# Fitting a nanobody to the C-terminal helix of an acyl carrier protein

An exposed helix that mixes leucines with glutamines and charged residues poses an awkward chemical problem: a binder has to cover the hydrocarbon without stranding the polar groups beside it. The target here, an acyl carrier protein from Actinomycetes, presents such a surface near its C-terminus. All structures are computed, and the effects on binding are estimates that no experiment has tested.

Target sequence: MSTQLTLDELKEFLARAVGEDESVDLDGDVLDTNLMDLGFDSLAIIDTTSRLERHFKIKIPESAAADIETPRHLLDLVNQQVALAGSTV

Starting nanobody: EVQLLESGGGEVQPGGSLRLSCAASGFTGPFIFMSWYRQAPGKQREWVSTIGNLGLTAYAESVKGRFTISRDNAKNTLYLQMSSLRAEDTAVYYCAATASTEYTGGPSDESFYDYWGQGTLVTVKP

Predicted structure:
Amino acid sequence: MSTQLTLDELKEFLARAVGEDESVDLDGDVLDTNLMDLGFDSLAIIDTTSRLERHFKIKIPESAAADIETPRHLLDLVNQQVALAGSTV
Amino acid sequence: EVQLLESGGGEVQPGGSLRLSCAASGFTGPFIFMSWYRQAPGKQREWVSTIGNLGLTAYAESVKGRFTISRDNAKNTLYLQMSSLRAEDTAVYYCAATASTEYTGGPSDESFYDYWGQGTLVTVKP
């Protein structure tokens, strides 16, 4: 069981958030590229975040989620919250 | 050389409030996690609270609802607002920090942190 989200796993979650007729290019180093420049609108980002929350059994506060702009930001939020959830035990 | 310096400790009556600060110097990048720990006389040091550089927080159950952790990235400073203080909160409070992006282990594990302050004493009078 992975205790950290990898970039490759995040790319899989992001790919599920776009429509069947849309393609996005997630090849290469996209960590710091704005998600909307990659083709993900606000609904796709919200959907991806919600699915990540369910997968890792975490909650990302709305105030923190509002600032998600890049894959790195989302990756870091998820992995930090997973680490913090471990601290409460 | 990275240094963490706590301040704001002192004596307070039960039910009172204090605000602790931890100033970081000698470090140019952001710490990923910063934490407060405390050690009462004769006891093992225990985790109190952690804040990440993206604003995510966690608290020990014993302080949840009474303590608020925050950080000011512009001043590179960590804070702990303590309210409704009790005698069992009497301890030396320590600031700890890490810049590691490897999220193995947890912020409540002391080996997780690279840097530690010298501590500031909080005494809640009986």

Residues are numbered sequentially along each chain, not by an antibody scheme. At the outset, the nanobody's CDR2 lies across target Leu77, Gln80 and Leu84, joined by Phe33 from CDR1, while CDR3 reaches target Gln4 and the end of the helix. Each step mutates the current lead, the best nanobody so far, beginning with this one.

## Step 1: Tyr103

With histidine in place of Tyr103 in CDR3, predicted affinity is lower. The tyrosine rests against target Gln4, Asn79 and Gln80, whereas histidine finds no lasting partner, probably because its smaller ring cannot span the gap. Tyrosine stays.

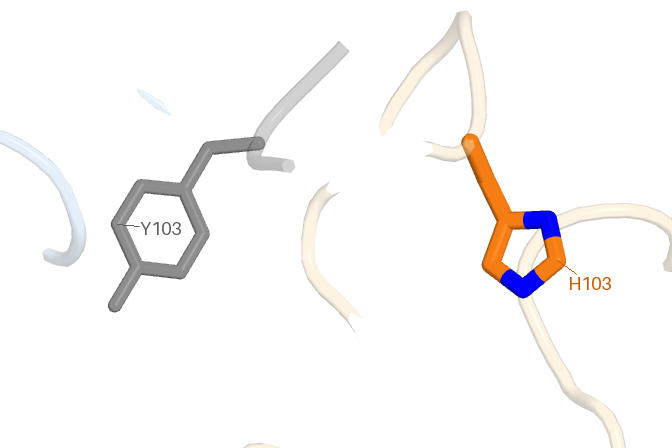
Histidine (orange) in place of Tyr103 (gray), with the old binder overlaid on the new pose and no target residue (blue elsewhere) near enough to draw. Throughout, dashed lines are the polar contacts of just the one model drawn; the text follows the consensus of the predictions, so the two can differ.

## Step 2: Leu56

Tyrosine in place of Leu56 in CDR2 is predicted to weaken binding greatly. The leucine sits among target Pro61, Leu77, Gln80 and Gln81. The mutant cannot be placed reliably on the target, so crowding by the larger ring is only a guess. Leucine is retained.

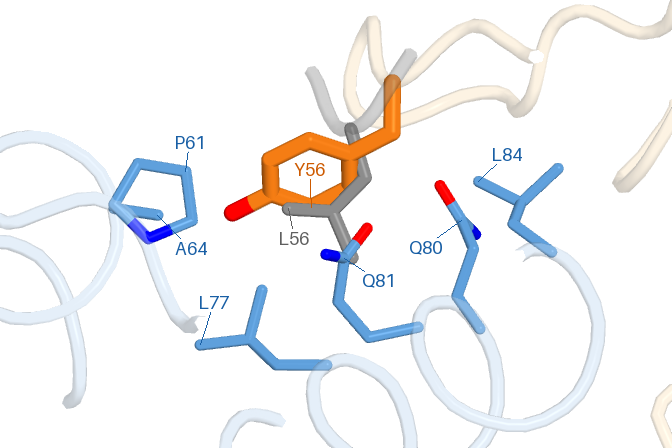
Tyrosine in place of Leu56, with target Pro61, Leu77, Gln80 and Gln81.

## Step 3: Thr50, Ala58 and Tyr103

With valine in place of Thr50, histidine in place of Ala58 and threonine in place of Tyr103, predicted binding is reduced, and none is kept. Both CDR2 positions still touch target Leu84, but the short Thr103 loses the tyrosine's contacts, and framework Trp47 leaves target Ser87. The loss at 103 echoes step 1, though the other mutations may contribute.

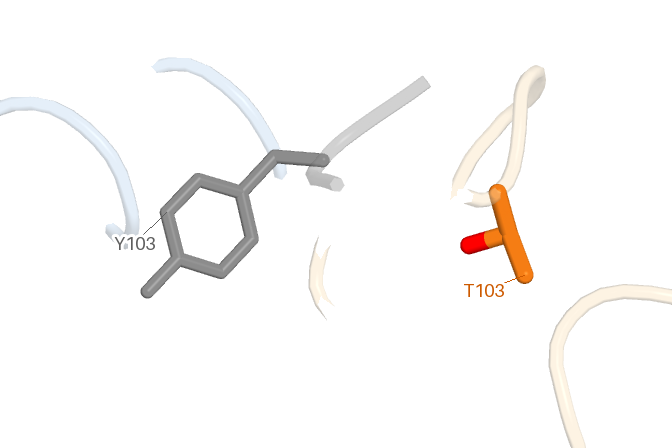
Threonine in place of Tyr103, with the old binder overlaid on the new pose.

## Step 4: Leu54 and Leu56

Valine in place of Leu54 and asparagine in place of Leu56 make the modelled interaction much weaker. The two binder leucines normally share target Leu77 and Gln80. Removing hydrocarbon there is plausibly costly, but this rejected variant yields no trustworthy arrangement to inspect.

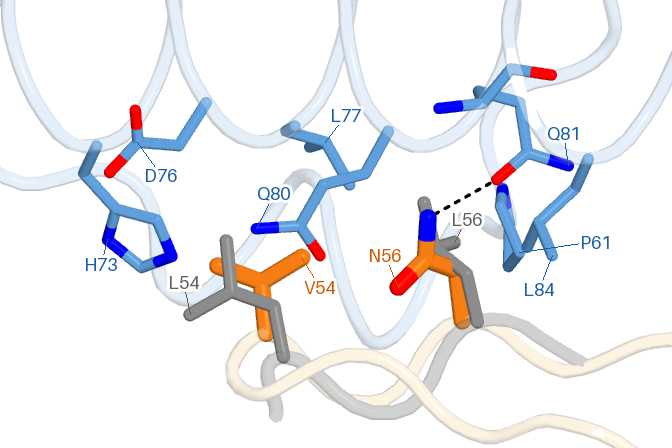
Valine in place of Leu54 and asparagine in place of Leu56, around target Leu77 and Gln80.

## Step 5: Leu54 and Thr104

With valine in place of Leu54 and leucine in place of Thr104, predicted binding is weaker. Valine keeps target Leu77 and Gln80 but no longer reaches Asp76, while binder position 104 goes from grazing target Gln4 to having no regular partner. Shortening residue 54 may be the cost, and the starting design stands.

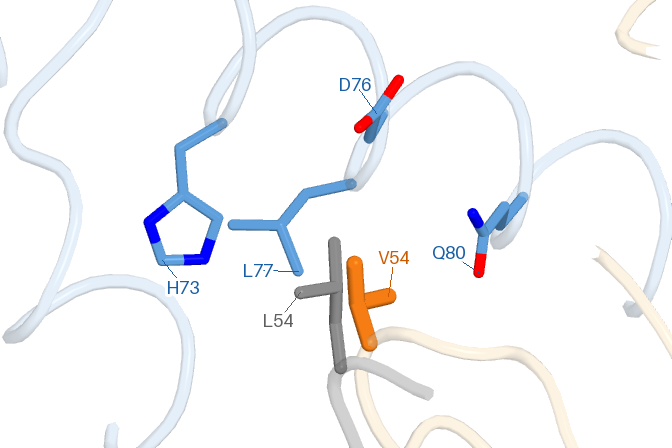
Valine in place of Leu54, beside target Asp76, Leu77 and Gln80.

## Step 6: Leu54

Phenylalanine in place of Leu54, on its own, lowers predicted affinity. The ring keeps the leucine's neighbours and adds target His73, so the contacts do not explain the loss. Leucine, which stays, may simply match the local shape better.

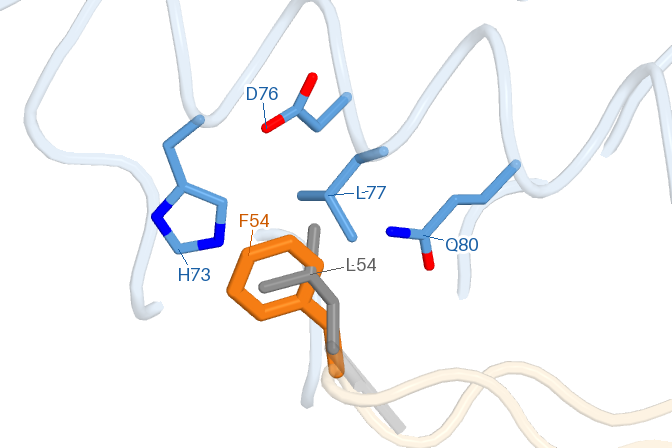
Phenylalanine in place of Leu54, beside target His73, Asp76, Leu77 and Gln80.

## Step 7: Thr101, Glu102 and Gly105

With arginine in place of Thr101, asparagine in place of Glu102 and isoleucine in place of Gly105, predicted binding is improved, and this CDR3 variant becomes the current lead. Where threonine only brushes target Gln4, arginine forms a salt bridge with target Asp76, despite the positive charge of target Arg72 nearby. Binder Tyr103 gains a hydrogen bond to the same aspartate, while Leu54 slips off target Gln80.

Asn102 hardly meets the target and Ile105 has no stable contact. Pairing with the carboxylate is therefore the likeliest explanation, although no mutation is tested alone.

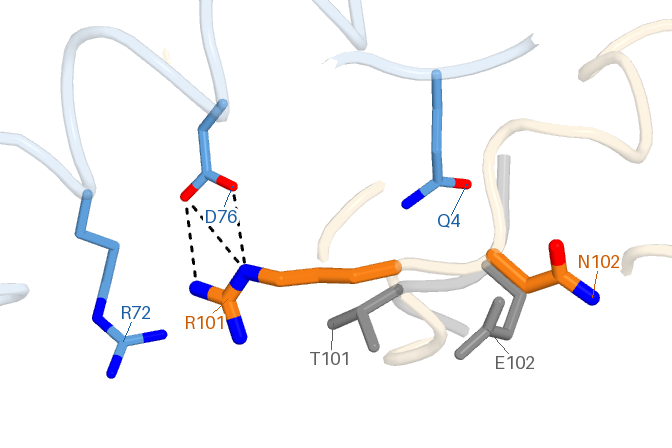
Arginine in place of Thr101 and asparagine in place of Glu102, with target Gln4, Arg72 and Asp76.

## Step 8: Asn53, Arg101 and Tyr103

Tyrosine in place of Asn53, with histidine in place of both Arg101 and Tyr103, is predicted to weaken binding severely. In the current lead, which stands, Asn53 and Tyr103 hydrogen-bond to target Gln80, and Arg101 and Tyr103 hold target Asp76. The mutations presumably dismantle this network, but the resulting geometry is too uncertain to tell.

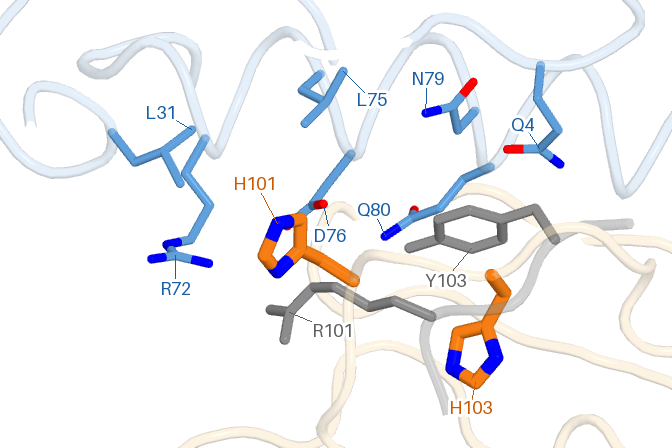
Histidine in place of Arg101 and Tyr103, with target Gln4, Arg72, Asp76 and Gln80.

## Step 9: Ile32 and Leu56

With tyrosine in place of Ile32 in CDR1 and phenylalanine in place of Leu56, predicted affinity is much lower, and both are dropped. Residue 32 still only skims target Gln80, and Phe56 keeps all the leucine's partners. Packing is lost between binder Ala58 and target Leu84, and between binder Arg101 and target Asp76. Added bulk may shift the interface, though these changes hardly account for so large a fall.

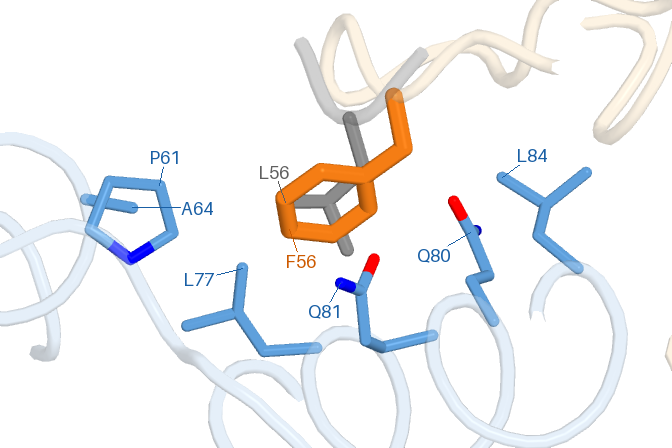
Phenylalanine in place of Leu56, among target Pro61, Leu77, Gln81 and Leu84.

## Step 10: Leu56 and Pro107

Asparagine in place of Leu56 and methionine in place of Pro107 leave predicted binding sharply reduced. Asn56 hydrogen-bonds to target Gln81 but gives up Pro61 and Gln80. Met107 keeps the proline's contacts and adds a backbone hydrogen bond to target Ser87, while binder Trp47 and Ser108 stop resting against that serine. The new bonds apparently cannot repay the lost packing, and neither mutation survives.

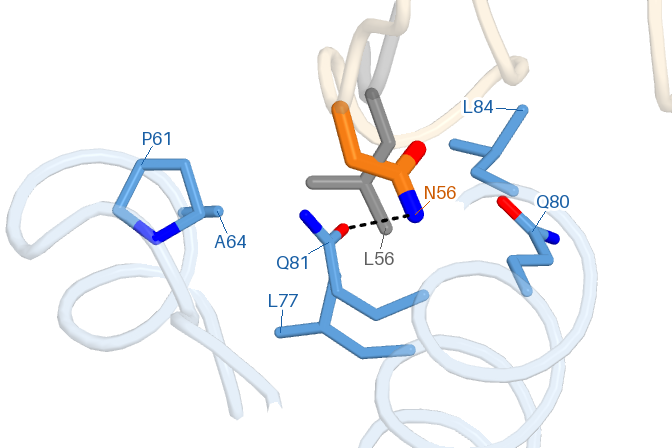
Asparagine in place of Leu56, with target Pro61, Leu77, Gln80 and Gln81.

## Step 11: Leu54 and Arg101

With phenylalanine in place of Leu54 and proline in place of Arg101, the modelled interaction gets weaker. The ring adds target His73 and Gln80, but proline cannot supply the salt bridge. Binder Tyr103 also loses its hydrogen bonds to target Asp76 and Gln80, and Pro107 leaves target Leu84, suggesting that arginine helps position the loop. The current lead holds.

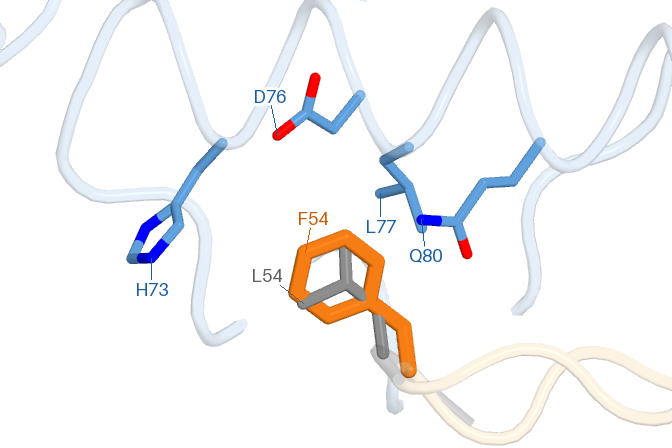
Phenylalanine in place of Leu54, near target His73, Asp76, Leu77 and Gln80.

## Step 12: Leu54 and Asn102

Phenylalanine in place of Leu54, now with glycine in place of Asn102, is predicted to weaken binding. Residue 54 trades target Asp76 for His73, and binder Tyr103 loses its bond to that aspartate. Glycine might loosen CDR3, but step 6 suggests that phenylalanine could be enough. Both are discarded.

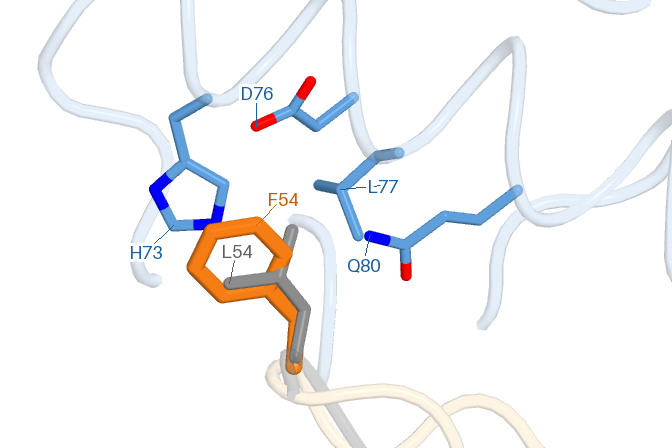
Phenylalanine in place of Leu54, shown with target His73, Asp76 and Leu77.

## Step 13: Leu54 and Leu56

With phenylalanine in place of Leu54 and glutamate in place of Leu56, predicted binding is far weaker. Glu56 retains target Pro61 and Gln81 but abandons Leu77, Gln80 and Leu84, as one might expect of a charge that resists burial against hydrocarbon. Extra contacts from binder Phe54, Ile32 and Phe33 do not rescue the variant.

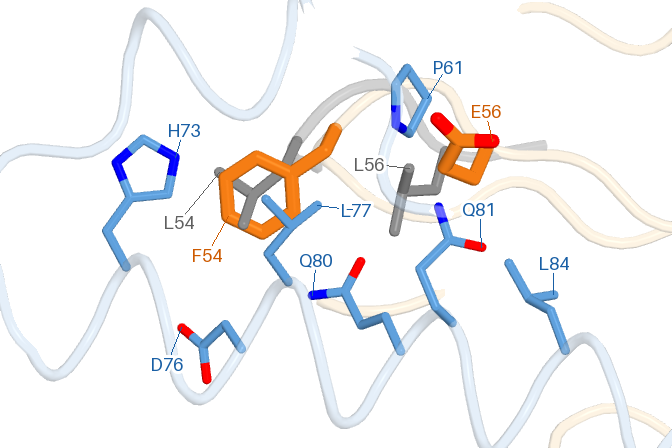
Phenylalanine in place of Leu54 and glutamate in place of Leu56, with target Pro61, Leu77, Gln81 and Leu84.

## Step 14: Leu56, Arg101 and Thr104

Valine in place of Leu56, histidine in place of Arg101 and asparagine in place of Thr104 give a much lower predicted affinity. Valine falls short of target Pro61 and Leu77, and target Asp76 loses both its salt bridge and its bond from binder Tyr103. These losses seem to outweigh a new hydrogen bond from Asn104 to target Gln4, and nothing is carried forward.

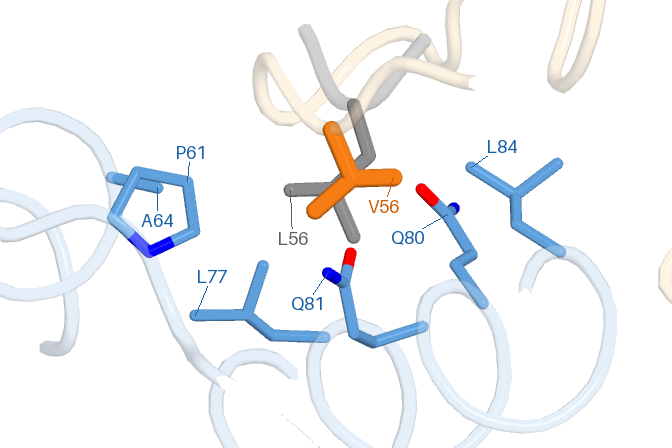
Valine in place of Leu56, with target Pro61, Leu77, Gln81 and Leu84.

## Step 15: Leu54, Arg101 and Thr104

With phenylalanine in place of Leu54, proline in place of Arg101 and valine in place of Thr104, predicted binding is greatly reduced. As in step 11, the salt bridge goes, along with the bonds from binder Tyr103 to target Asp76 and Gln80; here binder Leu56 also leaves Gln80. Val104 makes no persistent contact, so its apparent extra cost may be indirect. The current lead remains.

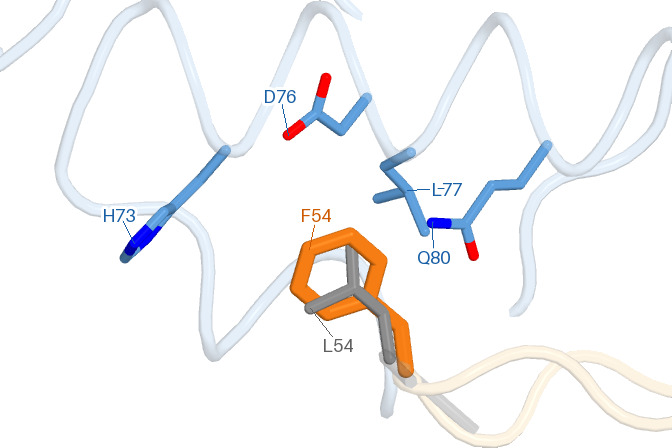
Phenylalanine in place of Leu54, alongside target Asp76, Leu77 and Gln80.

## Step 16: Gly52, Leu54 and Thr104

Serine in place of Gly52, with isoleucine in place of both Leu54 and Thr104, makes the modelled interaction weaker, and the set is rejected. Serine gains a hydrogen bond to target Gln80, and Ile104 stays peripheral. Ile54 loses target Asp76, as valine does, hinting that branching close to the backbone suits this position poorly.

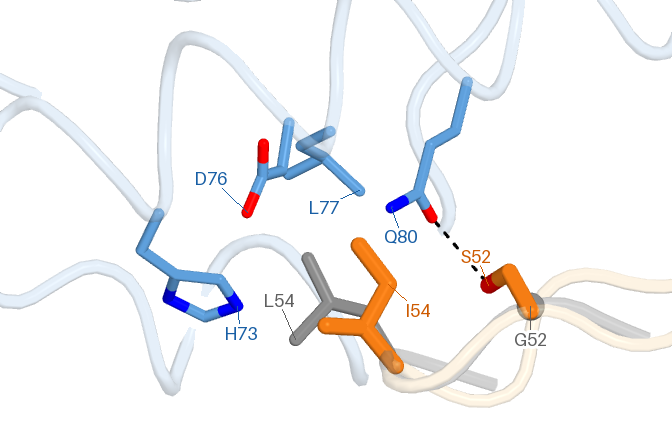
Serine in place of Gly52 and isoleucine in place of Leu54, with target Asp76, Leu77 and Gln80.

## Step 17: Leu54, Ala58 and Tyr103

With phenylalanine in place of both Leu54 and Tyr103, and threonine in place of Ala58, predicted affinity is far lower. Lacking a hydroxyl, Phe103 stays against target Gln4 and Asn79 but cannot hydrogen-bond to Asp76 or Gln80. Thr58 still meets target Leu84, while binder Arg101 and Ser108 lose packing. The hydroxyl probably matters, although Phe54 clouds the comparison. None is adopted.

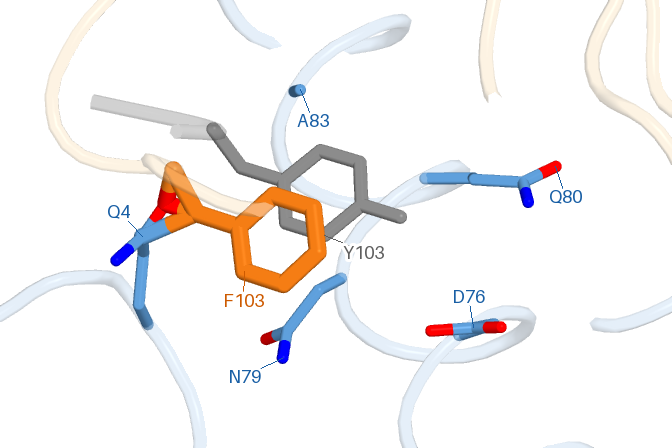
Phenylalanine in place of Tyr103, with target Gln4, Asp76, Asn79 and Gln80.

## Step 18: Gly106

Leucine in place of Gly106 in CDR3 is predicted to strengthen binding and joins the current lead. Glycine has no regular contact, whereas leucine lies over target Ala83 and Gly86, and binder Ser108 gains a hydrogen bond to target Ser87. Those small helix residues probably leave a shallow surface that a larger aliphatic side chain can cover.

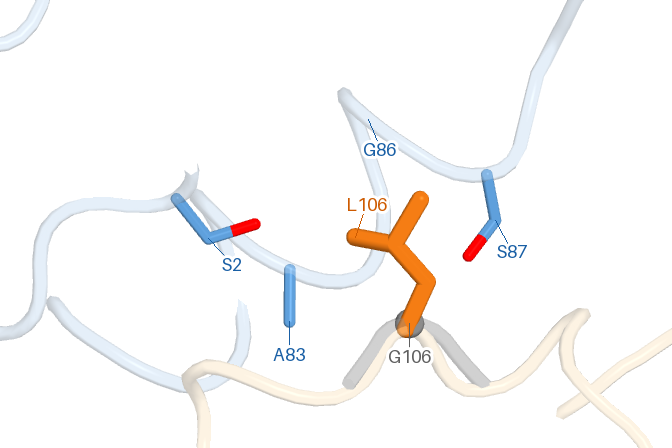
Leucine in place of Gly106, with target Ser2, Ala83, Gly86 and Ser87.

## Step 19: Thr57 and Phe112

With serine in place of Thr57 in CDR2 and leucine in place of Phe112 in CDR3, predicted affinity is higher, and both are kept. Residue 57 merely grazes target Leu84 before and after, residue 112 has no settled contact, and binder Ser108 loses its newly gained bond to target Ser87. The contacts offer no explanation for the gain.

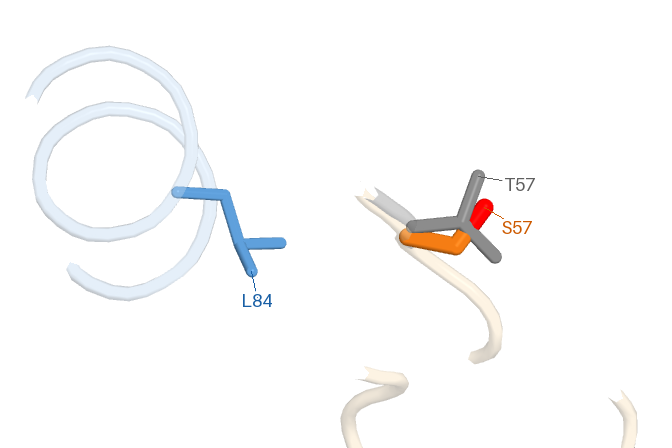
Serine in place of Thr57, beside target Leu84.

## What this target wants from a binder

The best design comes from step 19 and carries Ser57, Arg101, Asn102, Ile105, Leu106 and Leu112. Its predicted binding is much stronger than the starting nanobody's, and its interface is modelled with confidence.

Final nanobody: EVQLLESGGGEVQPGGSLRLSCAASGFTGPFIFMSWYRQAPGKQREWVSTIGNLGLSAYAESVKGRFTISRDNAKNTLYLQMSSLRAEDTAVYYCAATASRNYTILPSDESLYDYWGQGTLVTVKP

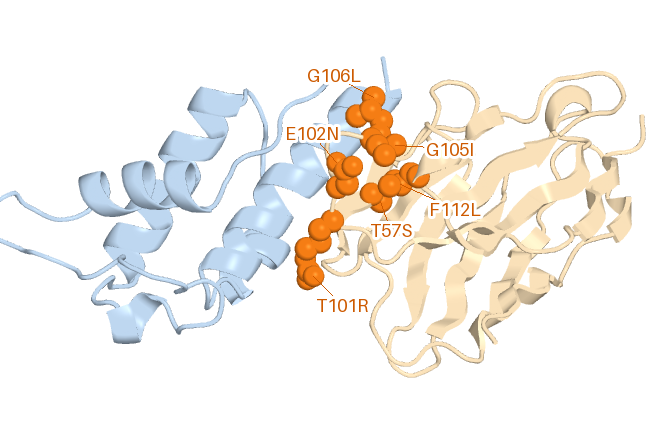
The final complex, with the target pale blue, the binder pale orange and the mutated side chains as orange spheres.

The predictions favor leucines at binder positions 54 and 56, flanking target Leu77. Position 56 looks especially demanding, since every variant with an aromatic, polar, charged or shorter residue there fares much worse. At 54, phenylalanine is best avoided, and probably valine and isoleucine too. Binder Phe33, Thr50, Ala58 and Pro107 surround target Leu84, and a leucine at 106 usefully extends the cover to target Ala83 and Gly86.

On the polar side, the models favor arginine at binder position 101 for target Asp76, and tyrosine at 103, whose ring supplies packing while its hydroxyl can link target Asp76 and Gln80. Binder Asn53 and Ser108 add hydrogen bonds to target Gln80 and Ser87, respectively. The predictions argue against trading this network or the fitted leucines for extra bulk or an isolated new hydrogen bond.